Designing a minibinder against a Bet v I/Major latex protein domain

A protein surface that mixes hydrocarbon with charge poses a chemical problem: a binder must cover nonpolar side chains without stranding polar groups away from water. The largely helical site on this target, a Bet v I/Major latex protein domain-containing protein from Seminavis robusta, sets leucines and a phenylalanine among lysines, threonines and a glutamate. All structures and outcomes here are computed, and none comes from an experiment.

Target sequence: MTILAESPARSTHAKLDSSWETTIMNIEEGDQTKVAWSITYTDLDGNKTTQYFQRLEDTHVYSKTIKLVWGLIDKANGCDKTTKDFCYQEVLTLMEGQVATYGEGYLPHDLKTAINEIKECFA

Starting binder, 69 residues: MSVAEILAKMSDEQYEKVLRIYEQYDKEGNLSVENKEKLKQILKSYGKFSEDTFDDVIYLLRILFGDEQ

Predicted complex (target, then binder):
Amino acid sequence: MTILAESPARSTHAKLDSSWETTIMNIEEGDQTKVAWSITYTDLDGNKTTQYFQRLEDTHVYSKTIKLVWGLIDKANGCDKTTKDFCYQEVLTLMEGQVATYGEGYLPHDLKTAINEIKECFA
Amino acid sequence: MSVAEILAKMSDEQYEKVLRIYEQYDKEGNLSVENKEKLKQILKSYGKFSEDTFDDVIYLLRILFGDEQ
């Protein structure tokens, strides 16, 4: 429950522009240059998570997803049990789908810990 | 598809429409018939729609964007 209790600070941090770095990457392959987008999130603990996408729009989906998840966790902490359980279940469902699609490296380090704490709430 | 998953996957254009709908809801204290229908049409594009799905989306939007305690 420790990291879930820090959710107000972590939600605020995730919304800060300084928490995110998006970089265009040029990859040479033979006589051609390919473009990819890299996005890095630095969590409140200073841990960095980097994801790669072919489109800039996908980096926006990634950051919006992480912001939404922390927003849900933050709001859940101020709610009655019924609303809290709804929010936590929505977070688990969303993150399980994203991990299944992109792998476990998709989750920032602080969110990995938060997801495990949420799962323990339903155990 | 969960409600949070729908919101996360929305295009920027649709997400802005949803936010504008919610902003009017927040200001006026209700959803107009027109805005309720717009939101319903947006949600239908992401899968099977039921009244329970619509209610859950409104509930989630109130949690995320509603007044602080």
């Amino acid at each position: 429950m420790t990291i879930l209790a820090e959710s107000p600070a972590r939600s605020t941090h995730a919304k800060l522009d300084s928490s995110w770095e998006t970089t265009i990457m040029n990859i040479e392959e033979g006589d051609q240059t390919k473009v990819a987008w890299s996005i890095t999130y630095t969590d409140l603990d200073g841990n960095k998570t980097t994801q790669y996408f072919q489109r800039l729009e996908d980096t926006h989906v990634y950051s919006k997803t992480i912001k939404l998840v922390w927003g849900l966790i933050d709001k859940a902490n101020g709610c009655d049990k019924t609303t809290k359980d709804f929010c936590y279940q929505e977070v688990l469902t969303l993150m399980e789908g994203q991990v299944a699609t992109y792998g476990e490296g998709y989750l920032p380090h602080d969110l990995k810990t938060a997801i495990n704490e949420i799962k323990e709430c339903f155990a | 598809m969960s409600v949070a998953e729908i919101l996360a996957k929305m295009s920027d254009e649709q997400y802005e429409k949803v936010l504008r709908i919610y902003e009017q809801y927040d200001k006026e204290g209700n959803l107009s018939v027109e805005n309720k229908e717009k939101l319903k049409q947006i949600l239908k594009s992401y899968g099977k729609f039921s009244e329970d799905t619509f209610d859950d989306v409104i509930y989630l939007l109130r949690i995320l964007f509603g007044d602080e305690q």

The binder initially meets the target mainly through helices 1 and 4. Every substitution is made in the binder, and each mutant is built from and compared with the current lead, the best design so far.

1. S2→A is predicted to strengthen binding. In the loop before helix 1, serine touches target T93, whereas alanine also contacts target L94. Removing the hydroxyl probably suits this leucine neighbor. The mutant becomes the current lead.

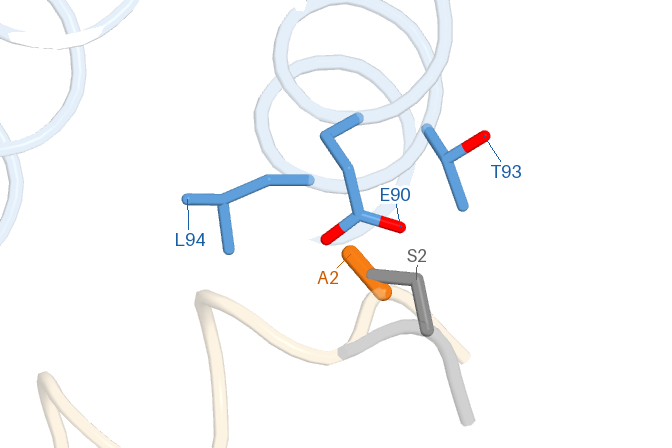
S2→A near target E90, T93 and L94, with the old side chain gray, the new one orange and target residues blue. Only one of the repeated predictions is pictured each time, with dashes for its possible hydrogen bonds; the description keeps to bonds found in a majority of the models.

2. A2→M, A4→L and A8→L together bring a large predicted loss. The three alanines of the lead lie against the target, but the mutant has no reliable placement. Crowding is plausible, though this mutant cannot show which substitution is responsible.

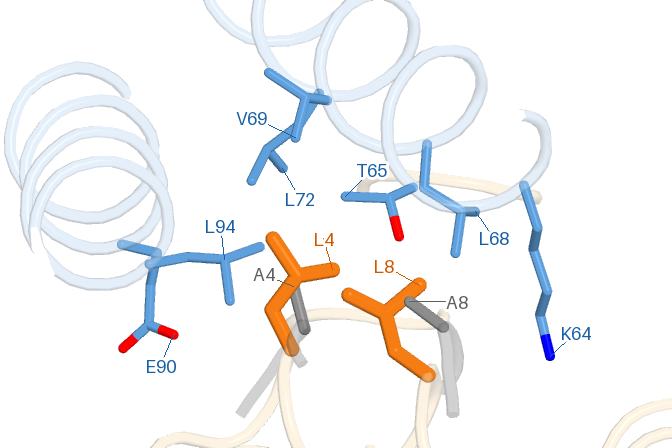
A4→L and A8→L near target T65, L68, E90 and L94.

3. With A4→V, the modelled interface improves. This helix 1 position keeps its backbone hydrogen bond to target E90 and now reaches target L68, L72 and L94, so valine apparently fills a hydrophobic space. Binder L7 and Y15 also engage target K64. The substitution is kept.

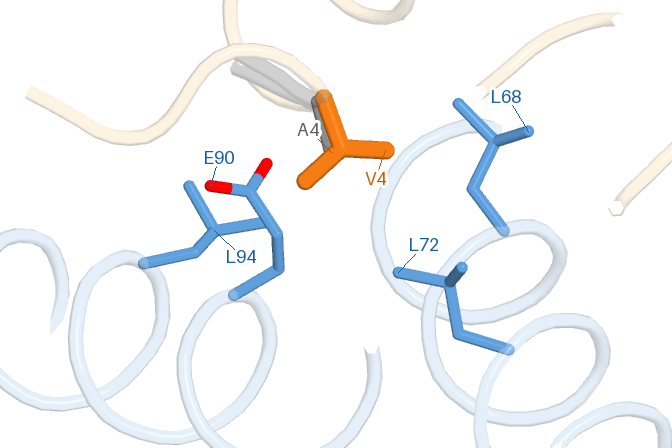
A4→V with target L68, L72, E90 and L94.

4. L60→T is computed to be unfavorable. Leucine in helix 4 rests against target L72, while the shorter, polar threonine only grazes target F86. Binder A2 and V3 also lose their contacts. Reduced hydrophobic coverage is the likely cost, and leucine stays.

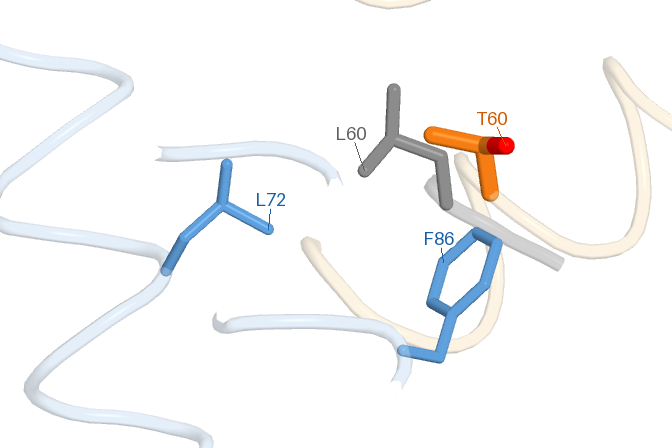
L60→T beside target L72 and F86.

5. L64→R is predicted to weaken binding greatly. The helix 4 leucine covers target G71 and L72, and with arginine the binder finds no dependable position. A charged group is presumably hard to accommodate on this nonpolar patch.

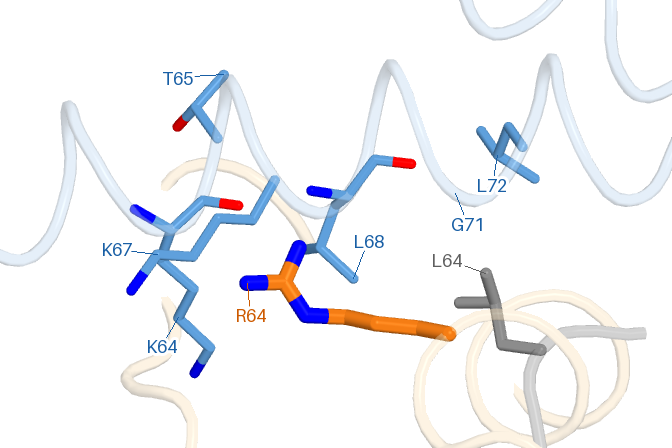
L64→R, superimposed on the lead's pose, near target L68, G71 and L72.

6. A8→K is far inferior by the score. Alanine in helix 1 sits against target T65, whereas the lysine mutant cannot be placed with confidence. Both its length and its charge, close to target K64, may be at fault.

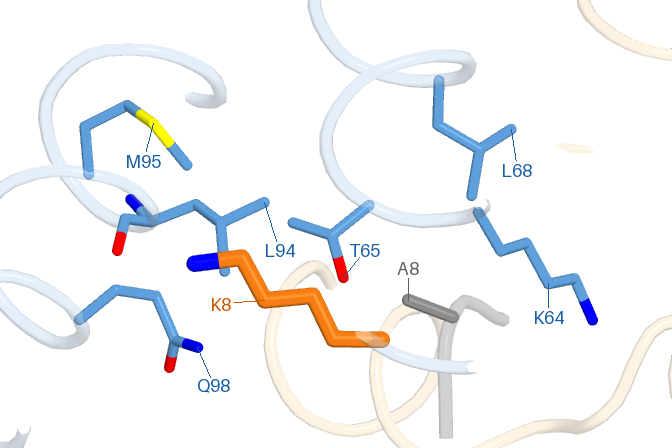
A8→K, superimposed on the lead's pose, near target K64, T65 and L68.

7. For L64→K, the modelled interface deteriorates sharply. Lysine, like arginine, replaces the contact with target G71 and L72 and leaves the binding geometry uncertain. The agreement suggests that this position tolerates positive charge poorly.

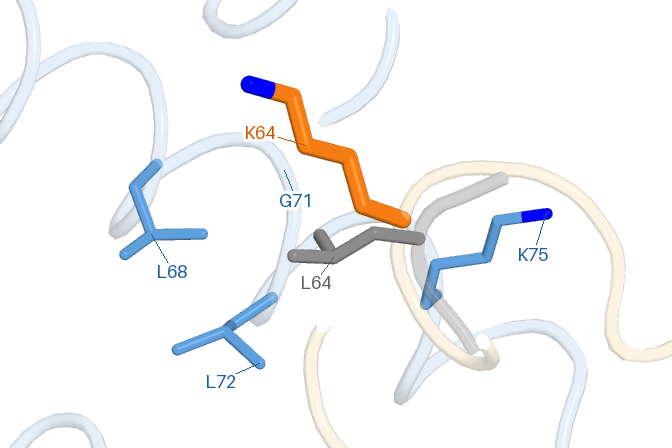
L64→K near target G71, L72 and K75.

8. V4→I leaves predicted binding essentially unchanged. Isoleucine touches the same target leucines and preserves the backbone hydrogen bond to target E90. The extra carbon seems to fit without adding anything, so valine is retained.

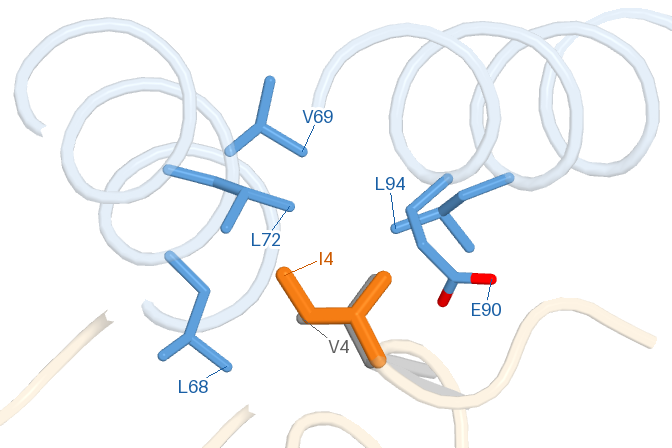
V4→I with target L68, L72, E90 and L94.

9. A8→L is computed to be highly unfavorable. Leucine extends the contact from target T65 to K64, L68 and L94, but binder L7 and Y15 lose hold of target K64. Since uncharged leucine shares lysine's outcome, bulk is the likely problem. This substitution alone could account for the loss in mutant 2.

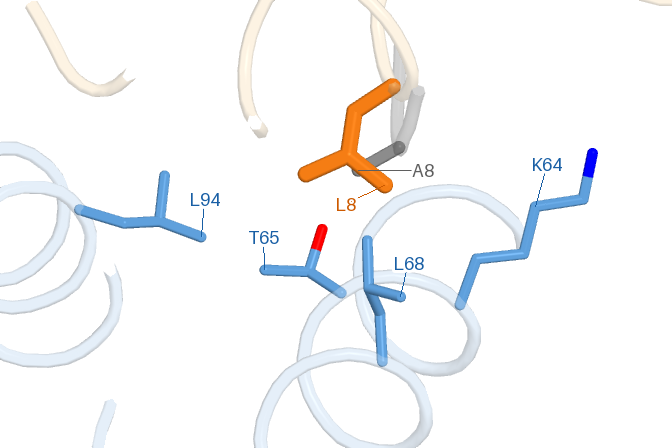
A8→L among target K64, T65, L68 and L94.

10. Combining V4→A, L60→V and Q69→Y gives a predicted loss. Position 4 gives up the target leucines, position 60 trades target L72 for F86, and the terminal tyrosine makes no lasting contact. Undoing the gain of mutant 3 probably contributes, but the effects are not separated.

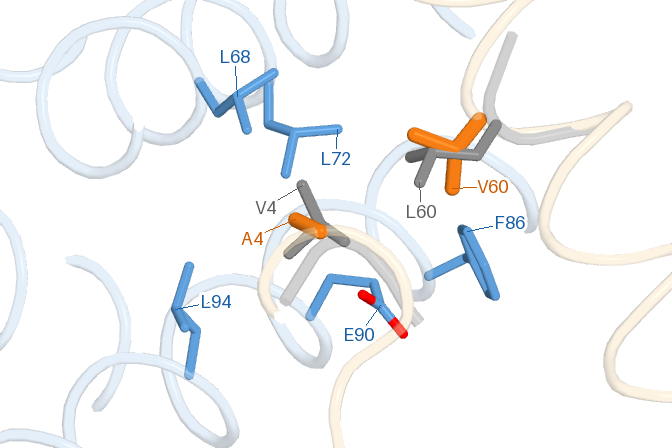
V4→A and L60→V with target L68, L72, F86 and L94.

11. The mutant carrying F54→E, Y59→R and I63→V, all in helix 4, is superior by the score. Position 54 has no stable target contact before or after. Arginine keeps tyrosine's contact with target F86 but loses the hydrogen bond to T83. Valine retains target K75 and C87 while releasing T83 and F86. These diminished contacts do not explain the gain, and all three substitutions pass into the current lead together.

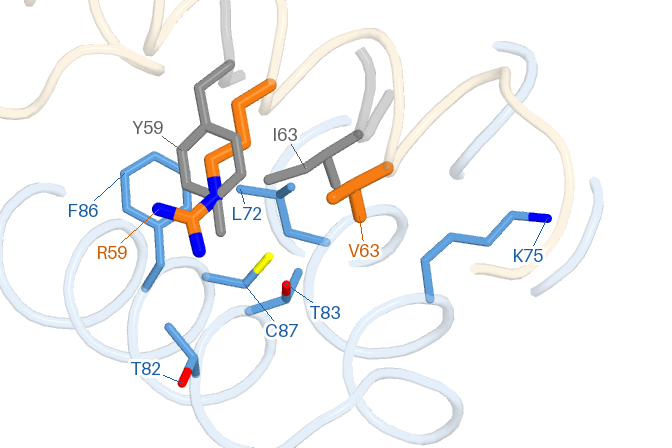
Y59→R and I63→V with target K75, T83, F86 and C87.

12. A8→Y, R20→L and L64→Y are together predicted to weaken binding severely. The binder shifts: Y8 meets target K64 instead of T65, and Y64 leaves target G71 and L72 for P8 and K75. Position 20 stays off the interface. Either ring may be too large for its place.

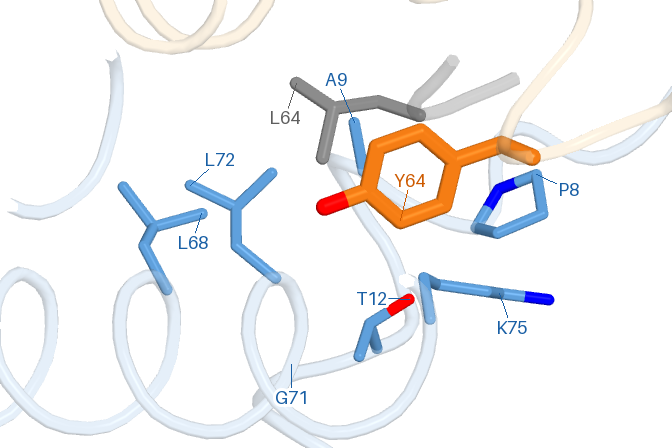
L64→Y near target P8, G71, L72 and K75.

13. Y15→F, I58→L and L60→I jointly make no appreciable difference to the score. Isoleucine preserves the contacts of L60 with target L72 and F86, and position 58 remains out of contact. F15 loses target K64, which binder A8, M10 and D12 now engage, possibly in compensation. The current lead stands.

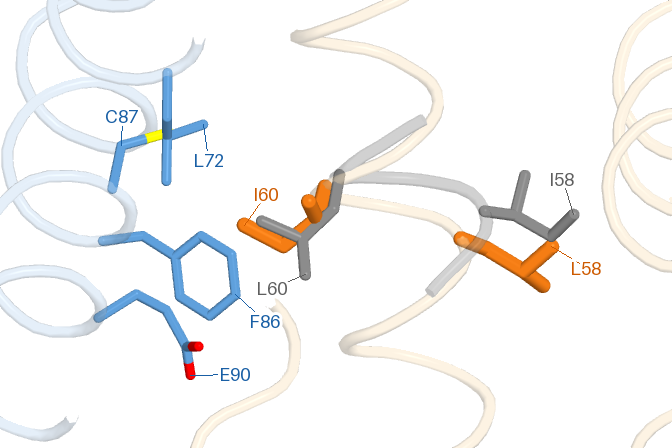
I58→L and L60→I, shown with target L72 and F86.

14. D56→T yields a predicted gain. Both helix 4 residues lie against target F86, so the contacts alone offer no explanation. A neutral side chain with a methyl group plausibly suits the aromatic face better than a carboxylate does. Threonine is carried forward.

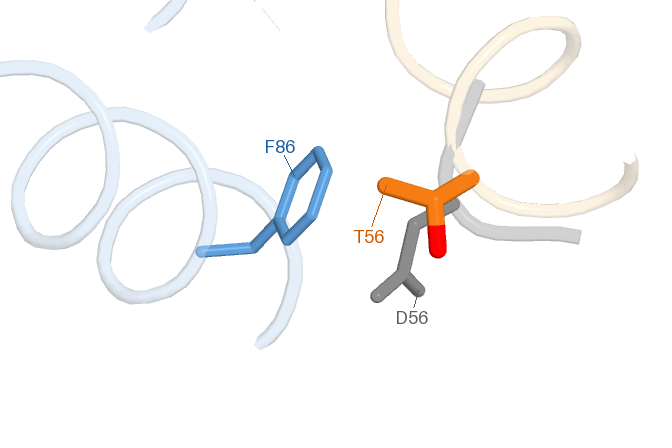
D56→T beside target F86.

15. L60→T, made in this new lead, is computed to be strongly unfavorable. Threonine only brushes target L72 and F86, and the hydrogen bonds from binder V4 to target E90 and binder E5 to target Q98 disappear. As in mutant 4, a poorer fit in helix 4 appears to unsettle helix 1.

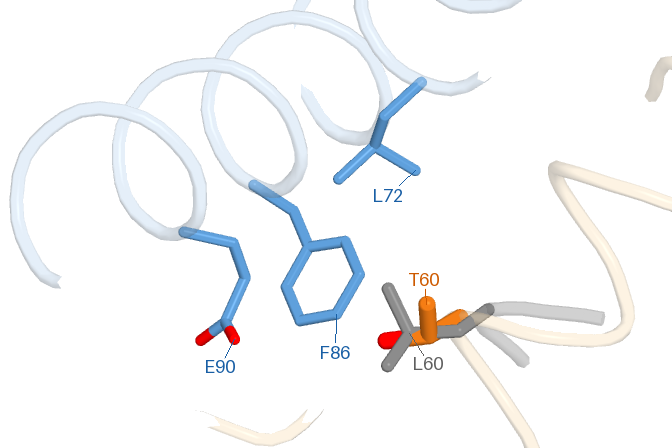
L60→T with target L72, F86 and E90.

16. With Y15→F alone, the modelled interface deteriorates. Without its hydroxyl, this helix 2 ring loses target K64, and the hydrogen bonds made by binder E5 and L7 also lapse. The hydroxyl may help seat the ring by the lysine, although the neutral result of mutant 13 suggests that its value depends on context.

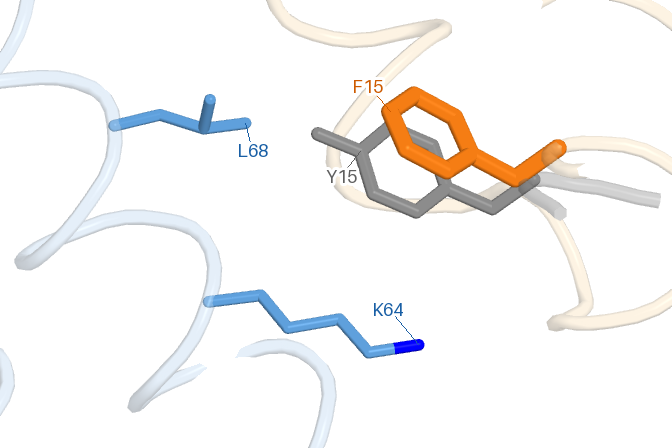
Y15→F near target K64 and L68.

17. The combination of E16→D, V33→P and L60→T is inferior by the score. Positions 16 and 33, in helices 2 and 3, make no persistent target contact in either form. Threonine again loosens the contact with target L72 and F86 and, given its effect alone, is the probable cause.

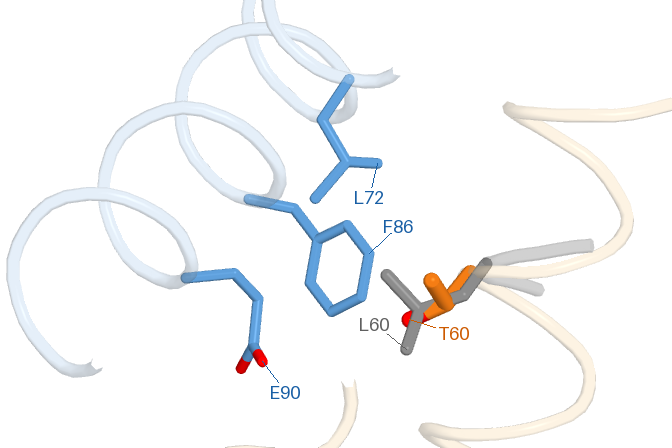
L60→T near target L72, F86 and E90.

18. M1→P produces a large predicted loss. Methionine only skims target T93, yet with proline the binder moves, A2 leaves target T93 and L94, and V3 loses its hydrogen bond to target E90. Proline's constrained backbone may disturb the approach to helix 1.

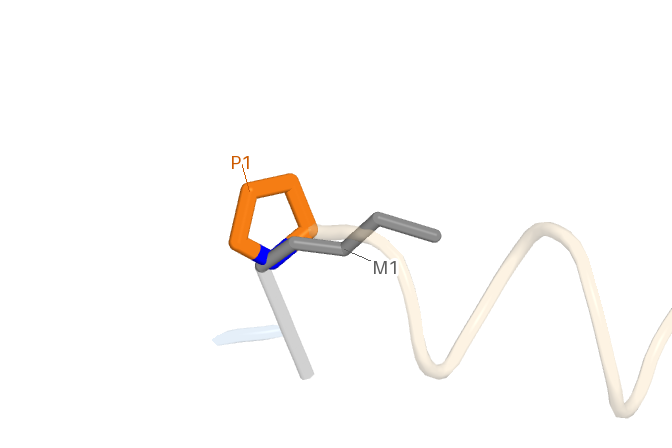
M1→P, with no target residue near enough to be drawn.

The best design overall is mutant 14, which carries S2→A, A4→V, F54→E, D56→T, Y59→R and I63→V. It is far superior to the starting binder by the score, and its interface is modelled with confidence.

Final sequence: MAVVEILAKMSDEQYEKVLRIYEQYDKEGNLSVENKEKLKQILKSYGKFSEDTEDTVIRLLRVLFGDEQ

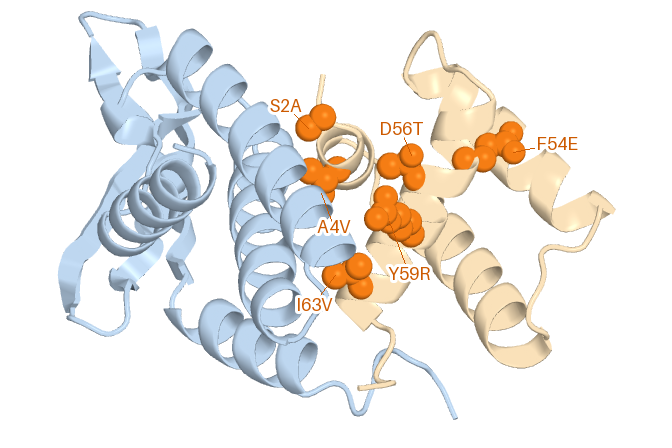
The final complex, with the target pale blue, the binder pale orange and side chains that differ from the start as orange spheres.

For this target, the predictions favor closely fitted aliphatic side chains on two helices. Around helix 1, they favor alanine at binder position 2 against target T93 and L94, valine or isoleucine at 4 among target L68, L72 and L94, and a small alanine at 8 against target T65. Hydrogen bonds to target K64, E90 and Q98 accompany this fit, with tyrosine preferred at binder position 15 beside target K64.

In helix 4, they favor leucine, or perhaps isoleucine, at 60 over target L72 and F86, leucine at 64 over target G71 and L72, and threonine rather than aspartate at 56 beside target F86. Binder E54, R59 and V63 are supported only as a group, and the contacts of binder Y22, E23 and F65 with target I3 remain untested. The predictions disfavor bulk at binder position 8, threonine at 60, positive charge at 64 and proline at 1.